Student: What is the target?

Tutor: An HD domain-containing protein from Mycobacteriaceae, possibly just one domain of it.

Student: Here is its sequence: MDYDEYGKRDTAGERRKIVTNTITSLAAGIADSAHAGQRDKAGQPYIGHVRRVASYIDDPHDTAAVAAALLHDTLEDTPITAADLADRGIPAQVIAAVELLTRRENQSPADYYAQIRQHRIAREVKLADLADNTDPDRLAMLPETRRTRLLHKYANAYRALGANPADGHRRRAAHRRRVPG

And the starting 68-residue minibinder: NPFLDMLNDFYRRGRLSRARLRRLVYRYFYREDGGDPDDDDDDDDDDLDPDSRRRLNRRVDRQMRLFR

Structure prediction before any mutation:
């Protein structure tokens, strides 16, 4: 149904939102340069993983969550620091989420997931991250032994976040509906 | 390689400790081998058999020597 009614709803239909946000654009640029030359477990450019995770955030207008998704591996996997992010204008709220998503040297796995579970943005980003990591097409590229072990680890991660693998299926399905457009 | 070049640049400018540099190189090569370092939750196994882990560490050690 196309919407033009008396404005009582939304425009439903295929509304394209051109969301320009200096925080989101800034995060994307930082991620692009920081991950340049890195590859994911399937041999593809790592930035693709990063962009898919951002696209798996449930509300694309939640700019803090989208920015945190774009930056979620920068502290873990690149030489970029929290101070670098702050100096470039990334808000403290986003940096705090990225810090929770970054494993600390003496942090137990249980404590890592518990802190993420208690934090709205970090939990949202971690679930989006799991949605990409559990993509059957990406897992199919791995040897069976590794795939089986990773599926077990991902099932445990979902449980620790108070969710289950259906969350990942849902996020990937929602993304597929947006891609052609 | 742009990532290794960036690591070298940060290291030469004193922005990275050698320990941090090694960890980033390890994670980079581990991921190239199909690993997923985000699933290392400090258990005693990084999803590699001992021979593969030894080969990975040798590759990392070789790269570390190139950064000087």
């Amino acid at each position: 149904m196309d919407y033009d009614e008396y404005g009582k709803r939304d425009t439903a239909g295929e509304r394209r939102k051109i969301v320009t946000n200096t925080i989101t654009s800034l995060a994307a640029g930082i991620a692009d340069s920081a991950h340049a030359g890195q590859r994911d477990k399937a041999g593809q450019p790592y930035i693709g993983h990063v962009r898919r995770v951002a696209s798996y955030i449930d509300d694309p207008h939640d700019t803090a969550a989208v920015a945190a998704a774009l930056l979620h591996d920068t502290l873990e996997d690149t030489p970029i620091t929290a101070a670098d992010l702050a100096d470039r204008g990334i808000p403290a709220q986003v940096i705090a989420a990225v810090e929770l998503l970054t494993r600390r040297e003496n942090q137990s796995p249980a404590d890592y997931y518990a802190q993420i579970r208690q934090h709205r943005i970090a939990r949202e980003v971690k679930l989006a991250d799991l949605a990409d990591n559990t993509d059957p097409d990406r897992l199919a590229m791995l040897p069976e032994t590794r795939r089986t072990r990773l599926l077990h680890k991902y099932a445990n991660a979902y449980r620790a976040l108070g969710a289950n693998p259906a969350d990942g299926h849902r996020r990937r399905a929602a993304h597929r509906r947006r891609v052609p457009g | 390689n742009p990532f290794l070049d960036m690591l070298n640049d940060f290291y030469r400018r004193g922005r990275l400790s050698r320990a941090r540099l090694r960890r980033l190189v390890y994670r980079y090569f581990y991921r190239e081998d199909g690993g997923d370092p985000d699933d290392d939750d400090d258990d005693d196994d990084d999803d590699l058999d001992p021979d593969s882990r030894r080969r990975l560490n040798r590759r990392v050690d070789r790269q570390m020597r190139l950064f000087r």

Where does it sit?

Tutor: The binder's first two helices cover the target's loops around A36–D40 and L75–I80, while its acidic loop reaches toward the target's R103, R146 and Y154. All structures and outcomes here are computed, with no affinity measured.

Student: I'll name edits by binder residue, and the partners they touch by target residue. The first trial is R27→Y + D36→V + L48→N. R27, in helix 2, forms salt bridges with E76 and D77. In the loop, D36 hydrogen-bonds to Y154 and L48 has no steady partner. What's the verdict?

Tutor: Unfavorable: much weaker predicted binding. Y27 and N48 make no lasting contact, and V36 rests against L142 and R146. Losing the salt bridges and hydrogen bond probably costs more than that packing repays.

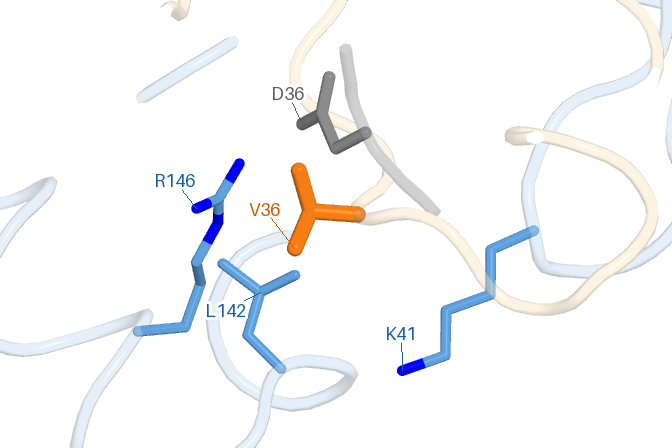
D36→V near target K41, L142 and R146, with the old binder laid onto the new pose; the old side chain is gray, the new one orange and target residues blue. Throughout, dashed lines are the polar contacts of just the one model drawn; the text counts only contacts that most of the models share.

Student: Next, N1→Q + P2→F + F3→M. N1 grazes G37. In helix 1, P2 lies against A36 and G37, while F3 contacts G37 and Q38 and shares a backbone hydrogen bond with A36. Harmful or helpful?

Tutor: Very harmful, by prediction. The binder has no reliable placement, so new contacts can't be read. The helix tip may need its original shape.

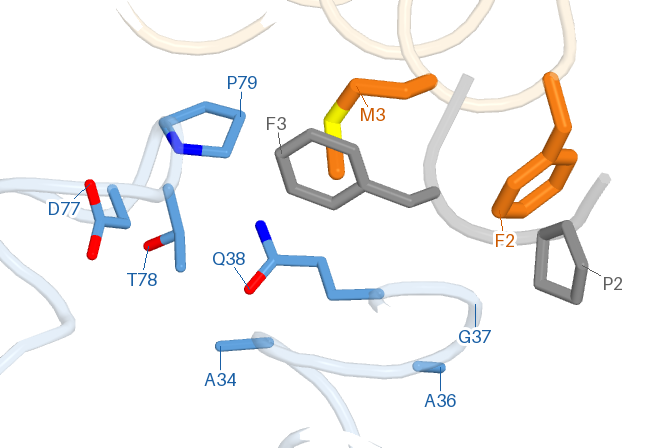
F3→M and P2→F beside target A36, G37, Q38 and P79.

Student: F3→D + D40→E + D45→E changes that phenylalanine and two loop residues: D40 skims R103 and K153, and D45 has no regular contact. Is affinity enhanced?

Tutor: No, predicted affinity is greatly diminished, again without a trustworthy pose. I suspect replacing a packed ring with a charge, though the loop edits could contribute.

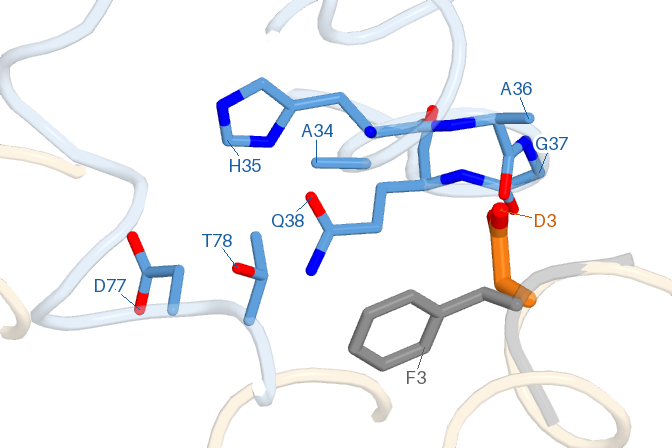
F3→D near target A36, G37 and Q38, with the variant laid onto the earlier pose.

Student: Consider R31→L + D39→G + D61→R. R31, in helix 2, touches R39, D40 and Y46 and pairs with D77. Loop residue D39 brushes L150 and K153, and D61 in helix 3 has no steady partner. Is this the better binder?

Tutor: Yes, predicted better, so it becomes the working design. L31 keeps the Y46 contact, G39's backbone hydrogen-bonds to R103, and R61 stays unengaged. The binder's D38 gains a salt bridge with K126, while its R27 loses the one with E76. Glycine may help the loop settle, but no edit is isolated.

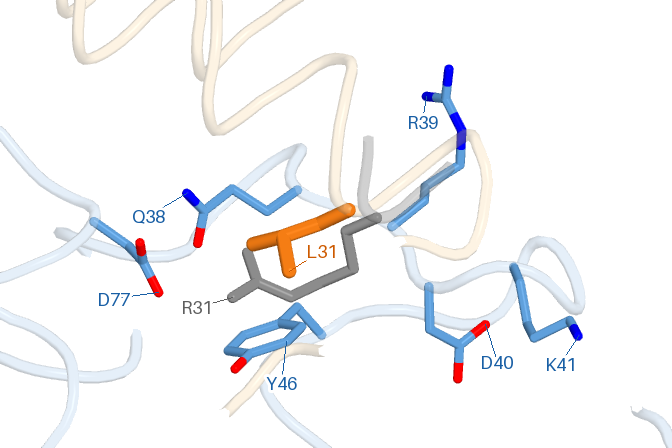
R31→L among target R39, D40, Y46 and D77.

Student: Y28→M + L31→R + G39→D reverses those Y46 and R103 contact residues and replaces helix 2's Y28, which leans on Q38. The verdict?

Tutor: Indifferent: no real predicted change, so the working design stays. M28 only grazes G37, R31 recovers its old partners, and D39 pairs with K153. These may be comparable sets of contacts, which cautions against calling leucine or glycine essential.

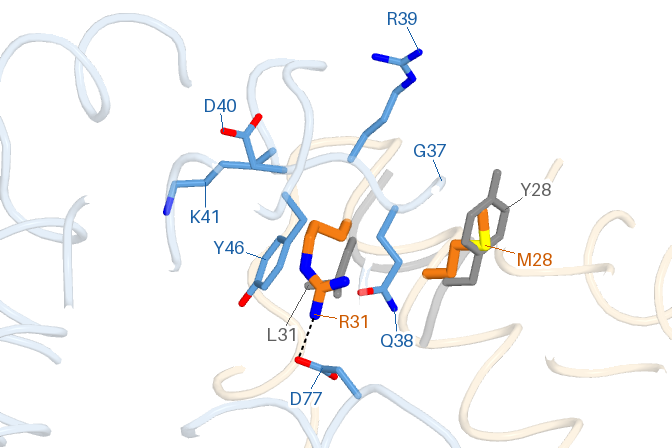
L31→R and Y28→M near target G37, Q38, Y46 and D77.

Student: What about M6→W + P37→Y + D42→S? M6, in helix 1, sits against A34 and P79. In the loop, P37 lightly meets Y46 and N133, and D42 skims R104, N106 and P109. Does it hurt or help?

Tutor: It hurts the predicted complex badly. Yet W6 adds I80, and Y37 reaches Y46, H49, N133 and R138. S42 brushes R103 and P109, and the binder's P2 leaves G37. The bulkier rings may strain the fit; the contacts alone don't explain it.

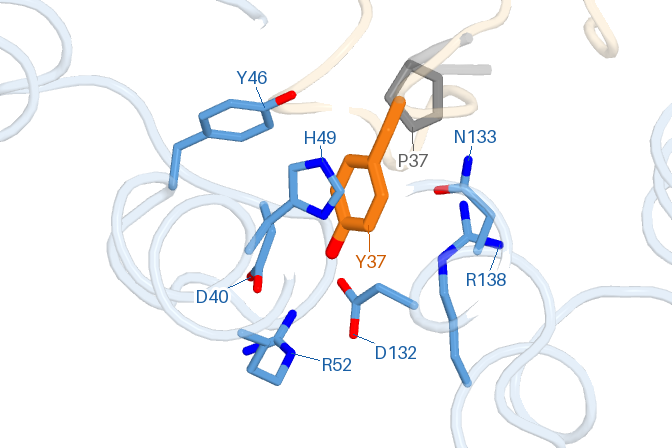
P37→Y among target Y46, H49, N133 and R138.

Student: Now S17→T + Y26→R + D33→E. Loop residue S17 and helix 2's Y26 lack steady partners, and D33, also in helix 2, grazes R146. Does affinity rise?

Tutor: No, it is predicted to be comparable, and nothing is kept. E33 makes a backbone hydrogen bond with R146, while the others stay unengaged. These positions seem peripheral.

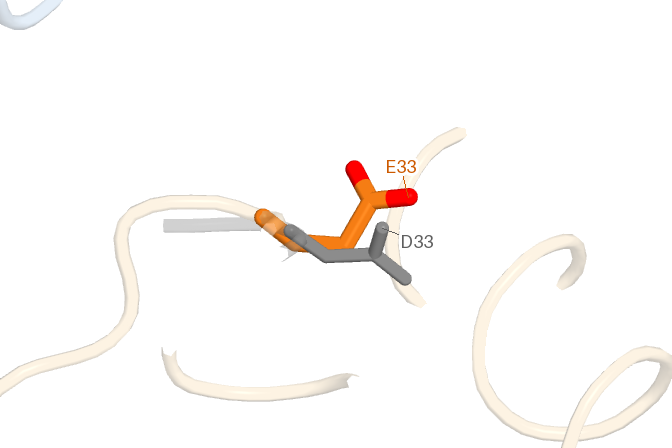
D33→E, with no target residue close enough to draw.

Student: Take F3→K + R27→V + L31→R. F3 now touches T78 as well as A36–Q38, R27 pairs with D77, and L31 meets Y46. A better binder?

Tutor: No, predicted far worse, and the pose shifts. K3 hydrogen-bonds to A36's backbone but loses the ring's packing, V27 touches Q38 and D77 without a salt bridge, and R31 pairs with D77. The binder's L7 and L16 leave P79. Arginine at 31 was tolerated earlier, so the other edits are likelier causes.

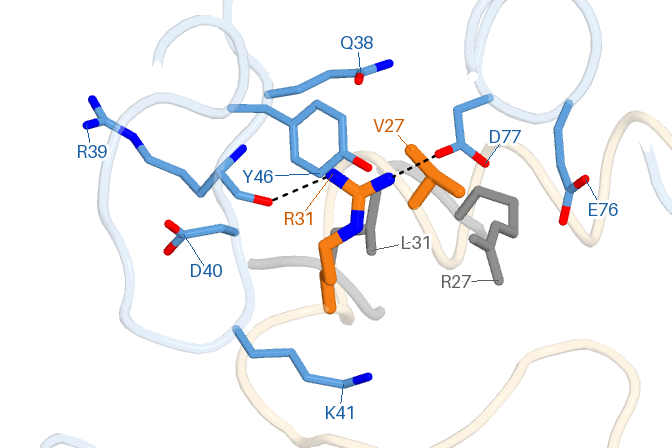
L31→R and R27→V near target Q38, Y46 and D77.

Student: In M6→I + L7→F + R20→F, helix 1's M6 and L7 both contact P79, with M6 also on A34. Helix 2's R20 hydrogen-bonds to the backbones of L75 and T78. What's the verdict?

Tutor: Unfavorable: far weaker modelled binding, in a different pose. I6 and F7 lose steady contact, and F20 lies along E76–P79. Phenylalanine cannot donate arginine's hydrogen bonds, and hydrophobicity alone apparently doesn't preserve the fit around P79.

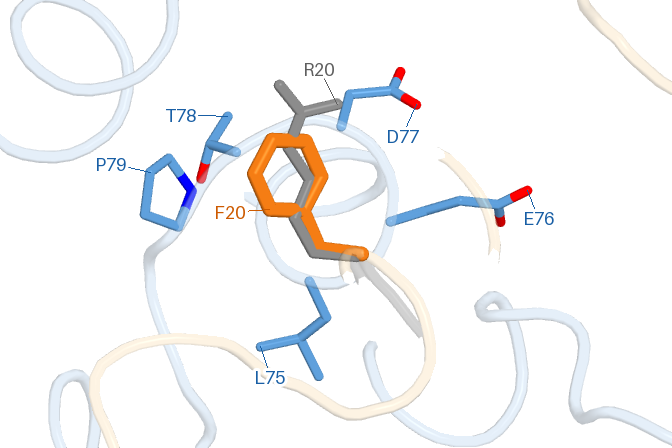
R20→F along target L75–P79, with the old binder laid onto the new pose.

Student: Then L7→R + L16→V + D42→L. L7 and loop residue L16 both rest on P79, and D42 is marginal, near P109. Harmful or helpful?

Tutor: Predicted to be very harmful, with no dependable pose. Adding charge and shortening a side chain plausibly disrupt the nonpolar cluster around P79.

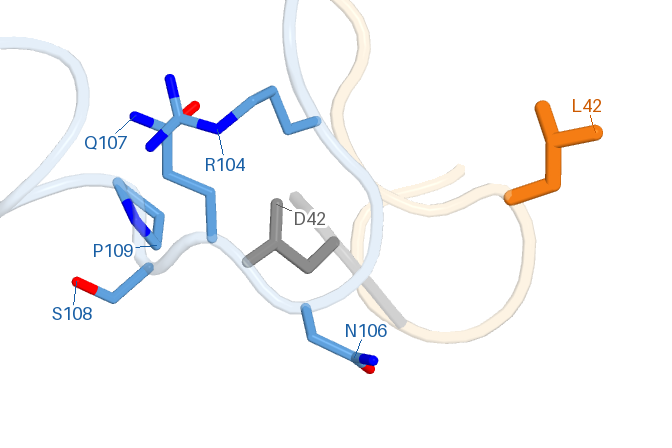
D42→L near target R104, N106 and P109, with the variant laid onto the earlier pose.

Student: Next is E32→D + D36→E + D41→W. E32, in helix 2, skims R39–K41. D36 now touches L150, pairs with K153 and hydrogen-bonds to Y154, while loop residue D41 is unengaged. Is affinity enhanced?

Tutor: No, computed affinity is diminished. D32 grazes R39 and W41 meets R103, P109 and Y112, but E36 keeps only L150, and the binder's D38 loses its bonds to R103. Glutamate preserves charge, yet its extra length may misplace it.

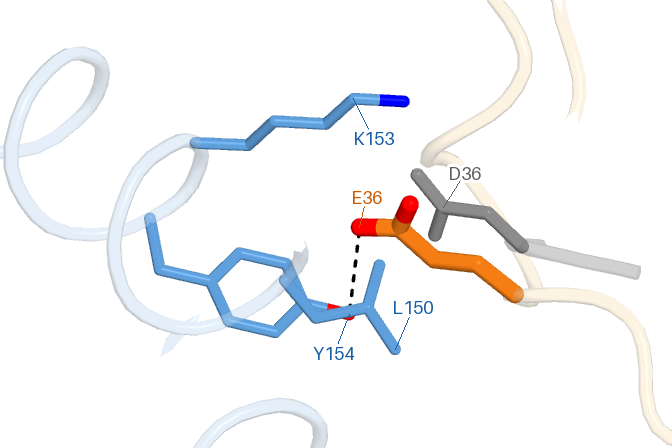
D36→E beside target L150, K153 and Y154.

Student: How about L16→M + E32→Q + D47→A? L16 contacts P79, E32 skims R39, and loop residue D47 forms a salt bridge with R149. Is this one better?

Tutor: No, predicted comparable, so it isn't adopted. M16 retains P79, Q32 rests on R39, and A47 makes a backbone hydrogen bond with R146. Methionine seems an adequate substitute, and that salt bridge looks dispensable.

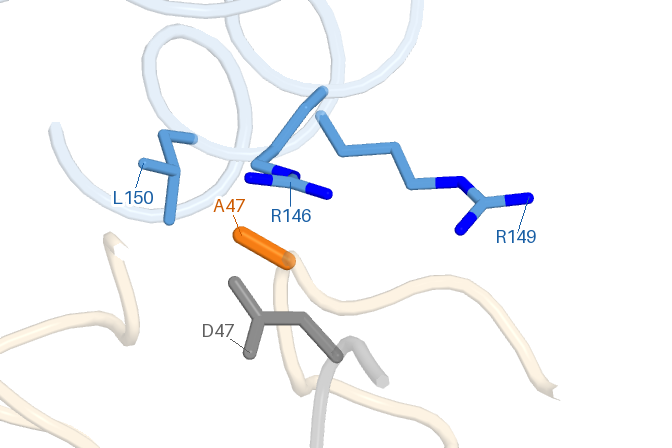
D47→A near target R146, R149 and L150.

Student: With N1→D + L7→P + E32→M, the old residues graze G37, contact P79 and skim R39, respectively. The verdict?

Tutor: Unfavorable: weaker predicted binding. D1 is unengaged, P7 still touches P79, and M32 meets R39. The binder's P2 loses G37 and its F3 loses T78, perhaps because proline distorts helix 1.

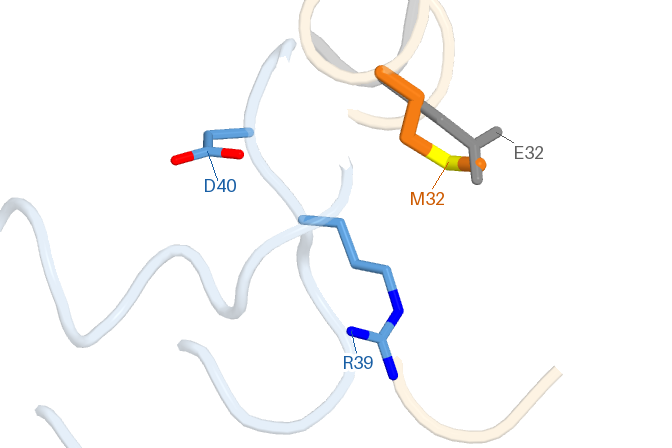
E32→M beside target R39 and D40.

Student: Now L31→Y + D36→E + D38→W. L31 touches Y46, and D36 holds K153 and Y154. Loop residue D38 pairs with R103 and K126, though it lies near the like-charged D129. Does this harm or help?

Tutor: It does substantial predicted harm. Y31 adds hydrogen bonds to K41 and D77, but E36 switches to R138, and W38 makes only glancing contacts. Losing the aspartates' polar network probably outweighs any relief from repulsion.

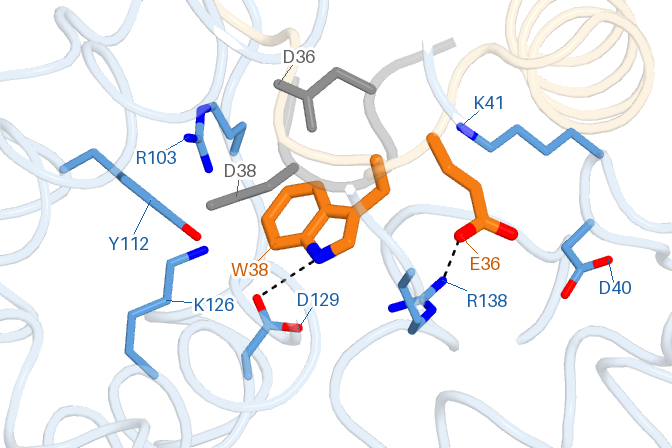
D38→W and D36→E near target R103, K126, D129 and R138.

Student: Consider L7→F + L24→F + D38→N. L7 contacts P79, helix 2's L24 lies along D77–P79, and D38 has those salt bridges. Is affinity enhanced?

Tutor: No, expected affinity falls sharply, and the placement is uncertain. The rings may crowd P79, and asparagine lacks the charge to pair with K126. I can't separate those effects.

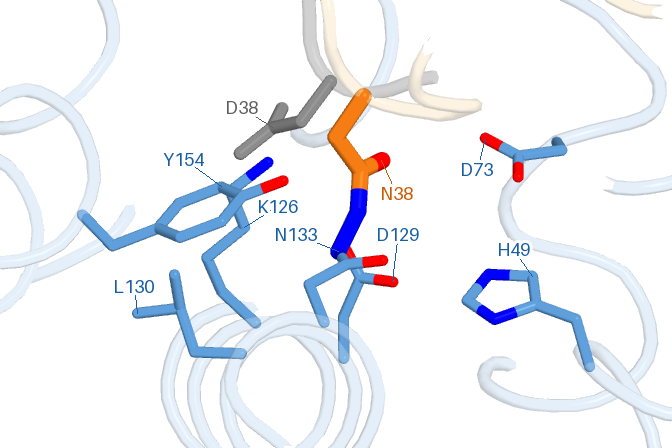
D38→N among target D73, K126, D129 and N133.

Student: And L4→F + S17→T + F29→Y? These sit in helix 1, the following loop and helix 2, all without steady target contact. Is it the better binder?

Tutor: Yes, predicted better, and it becomes the working design. The new residues make no steady contact either, so direct interactions don't explain the gain. An effect on the binder's own fold is conceivable.

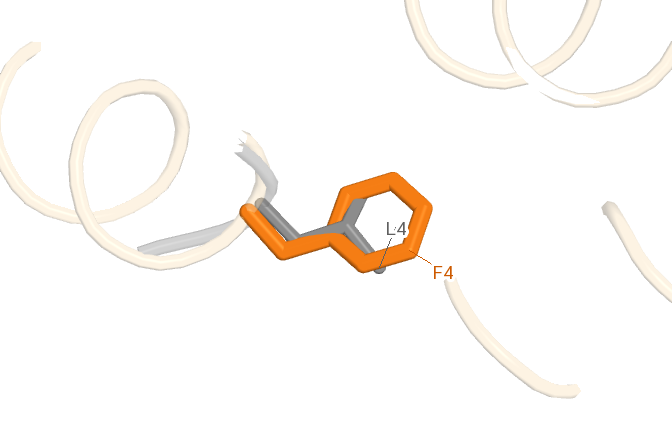
L4→F, with no target residue close enough to draw.

Student: Which design is best overall?

Tutor: That one, predicted to improve on the start, with a confidently modelled interface. It carries L4→F + S17→T + F29→Y + R31→L + D39→G + D61→R: NPFFDMLNDFYRRGRLTRARLRRLVYRYYYLEDGGDPDGDDDDDDDDLDPDSRRRLNRRVRRQMRLFR

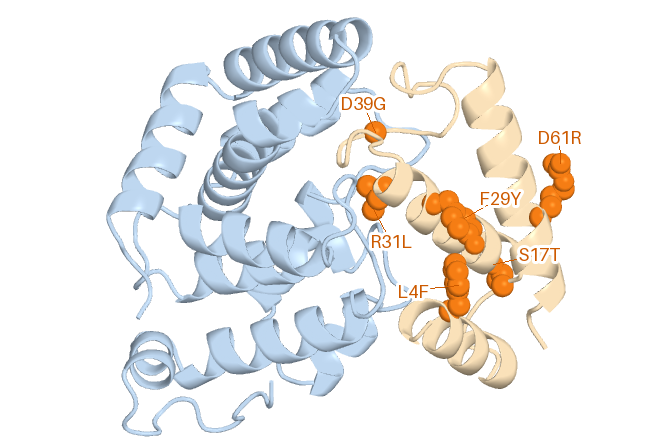
The final complex, with the target pale blue, the binder pale orange and side chains changed from the start as orange spheres.

Student: So what does this target want?

Tutor: Edits came in groups, so single positions remain inferences. The predictions favor the binder's P2 and F3 against the target's A36–Q38, and its nonpolar M6, L7, F10, L16 and L24 around the target's P79. They favor arginine at binder position 20 for backbone hydrogen bonds and at 27 for the target's D77, while 31 accepts leucine or arginine. In the binder's loop, they favor short, acidic D36 facing the target's K153 and Y154, and D38 facing its R103 and K126. They disfavor charge at binder positions 3 and 7, proline within helix 1, larger rings around the target's P79, and lengthening or neutralizing those two aspartates.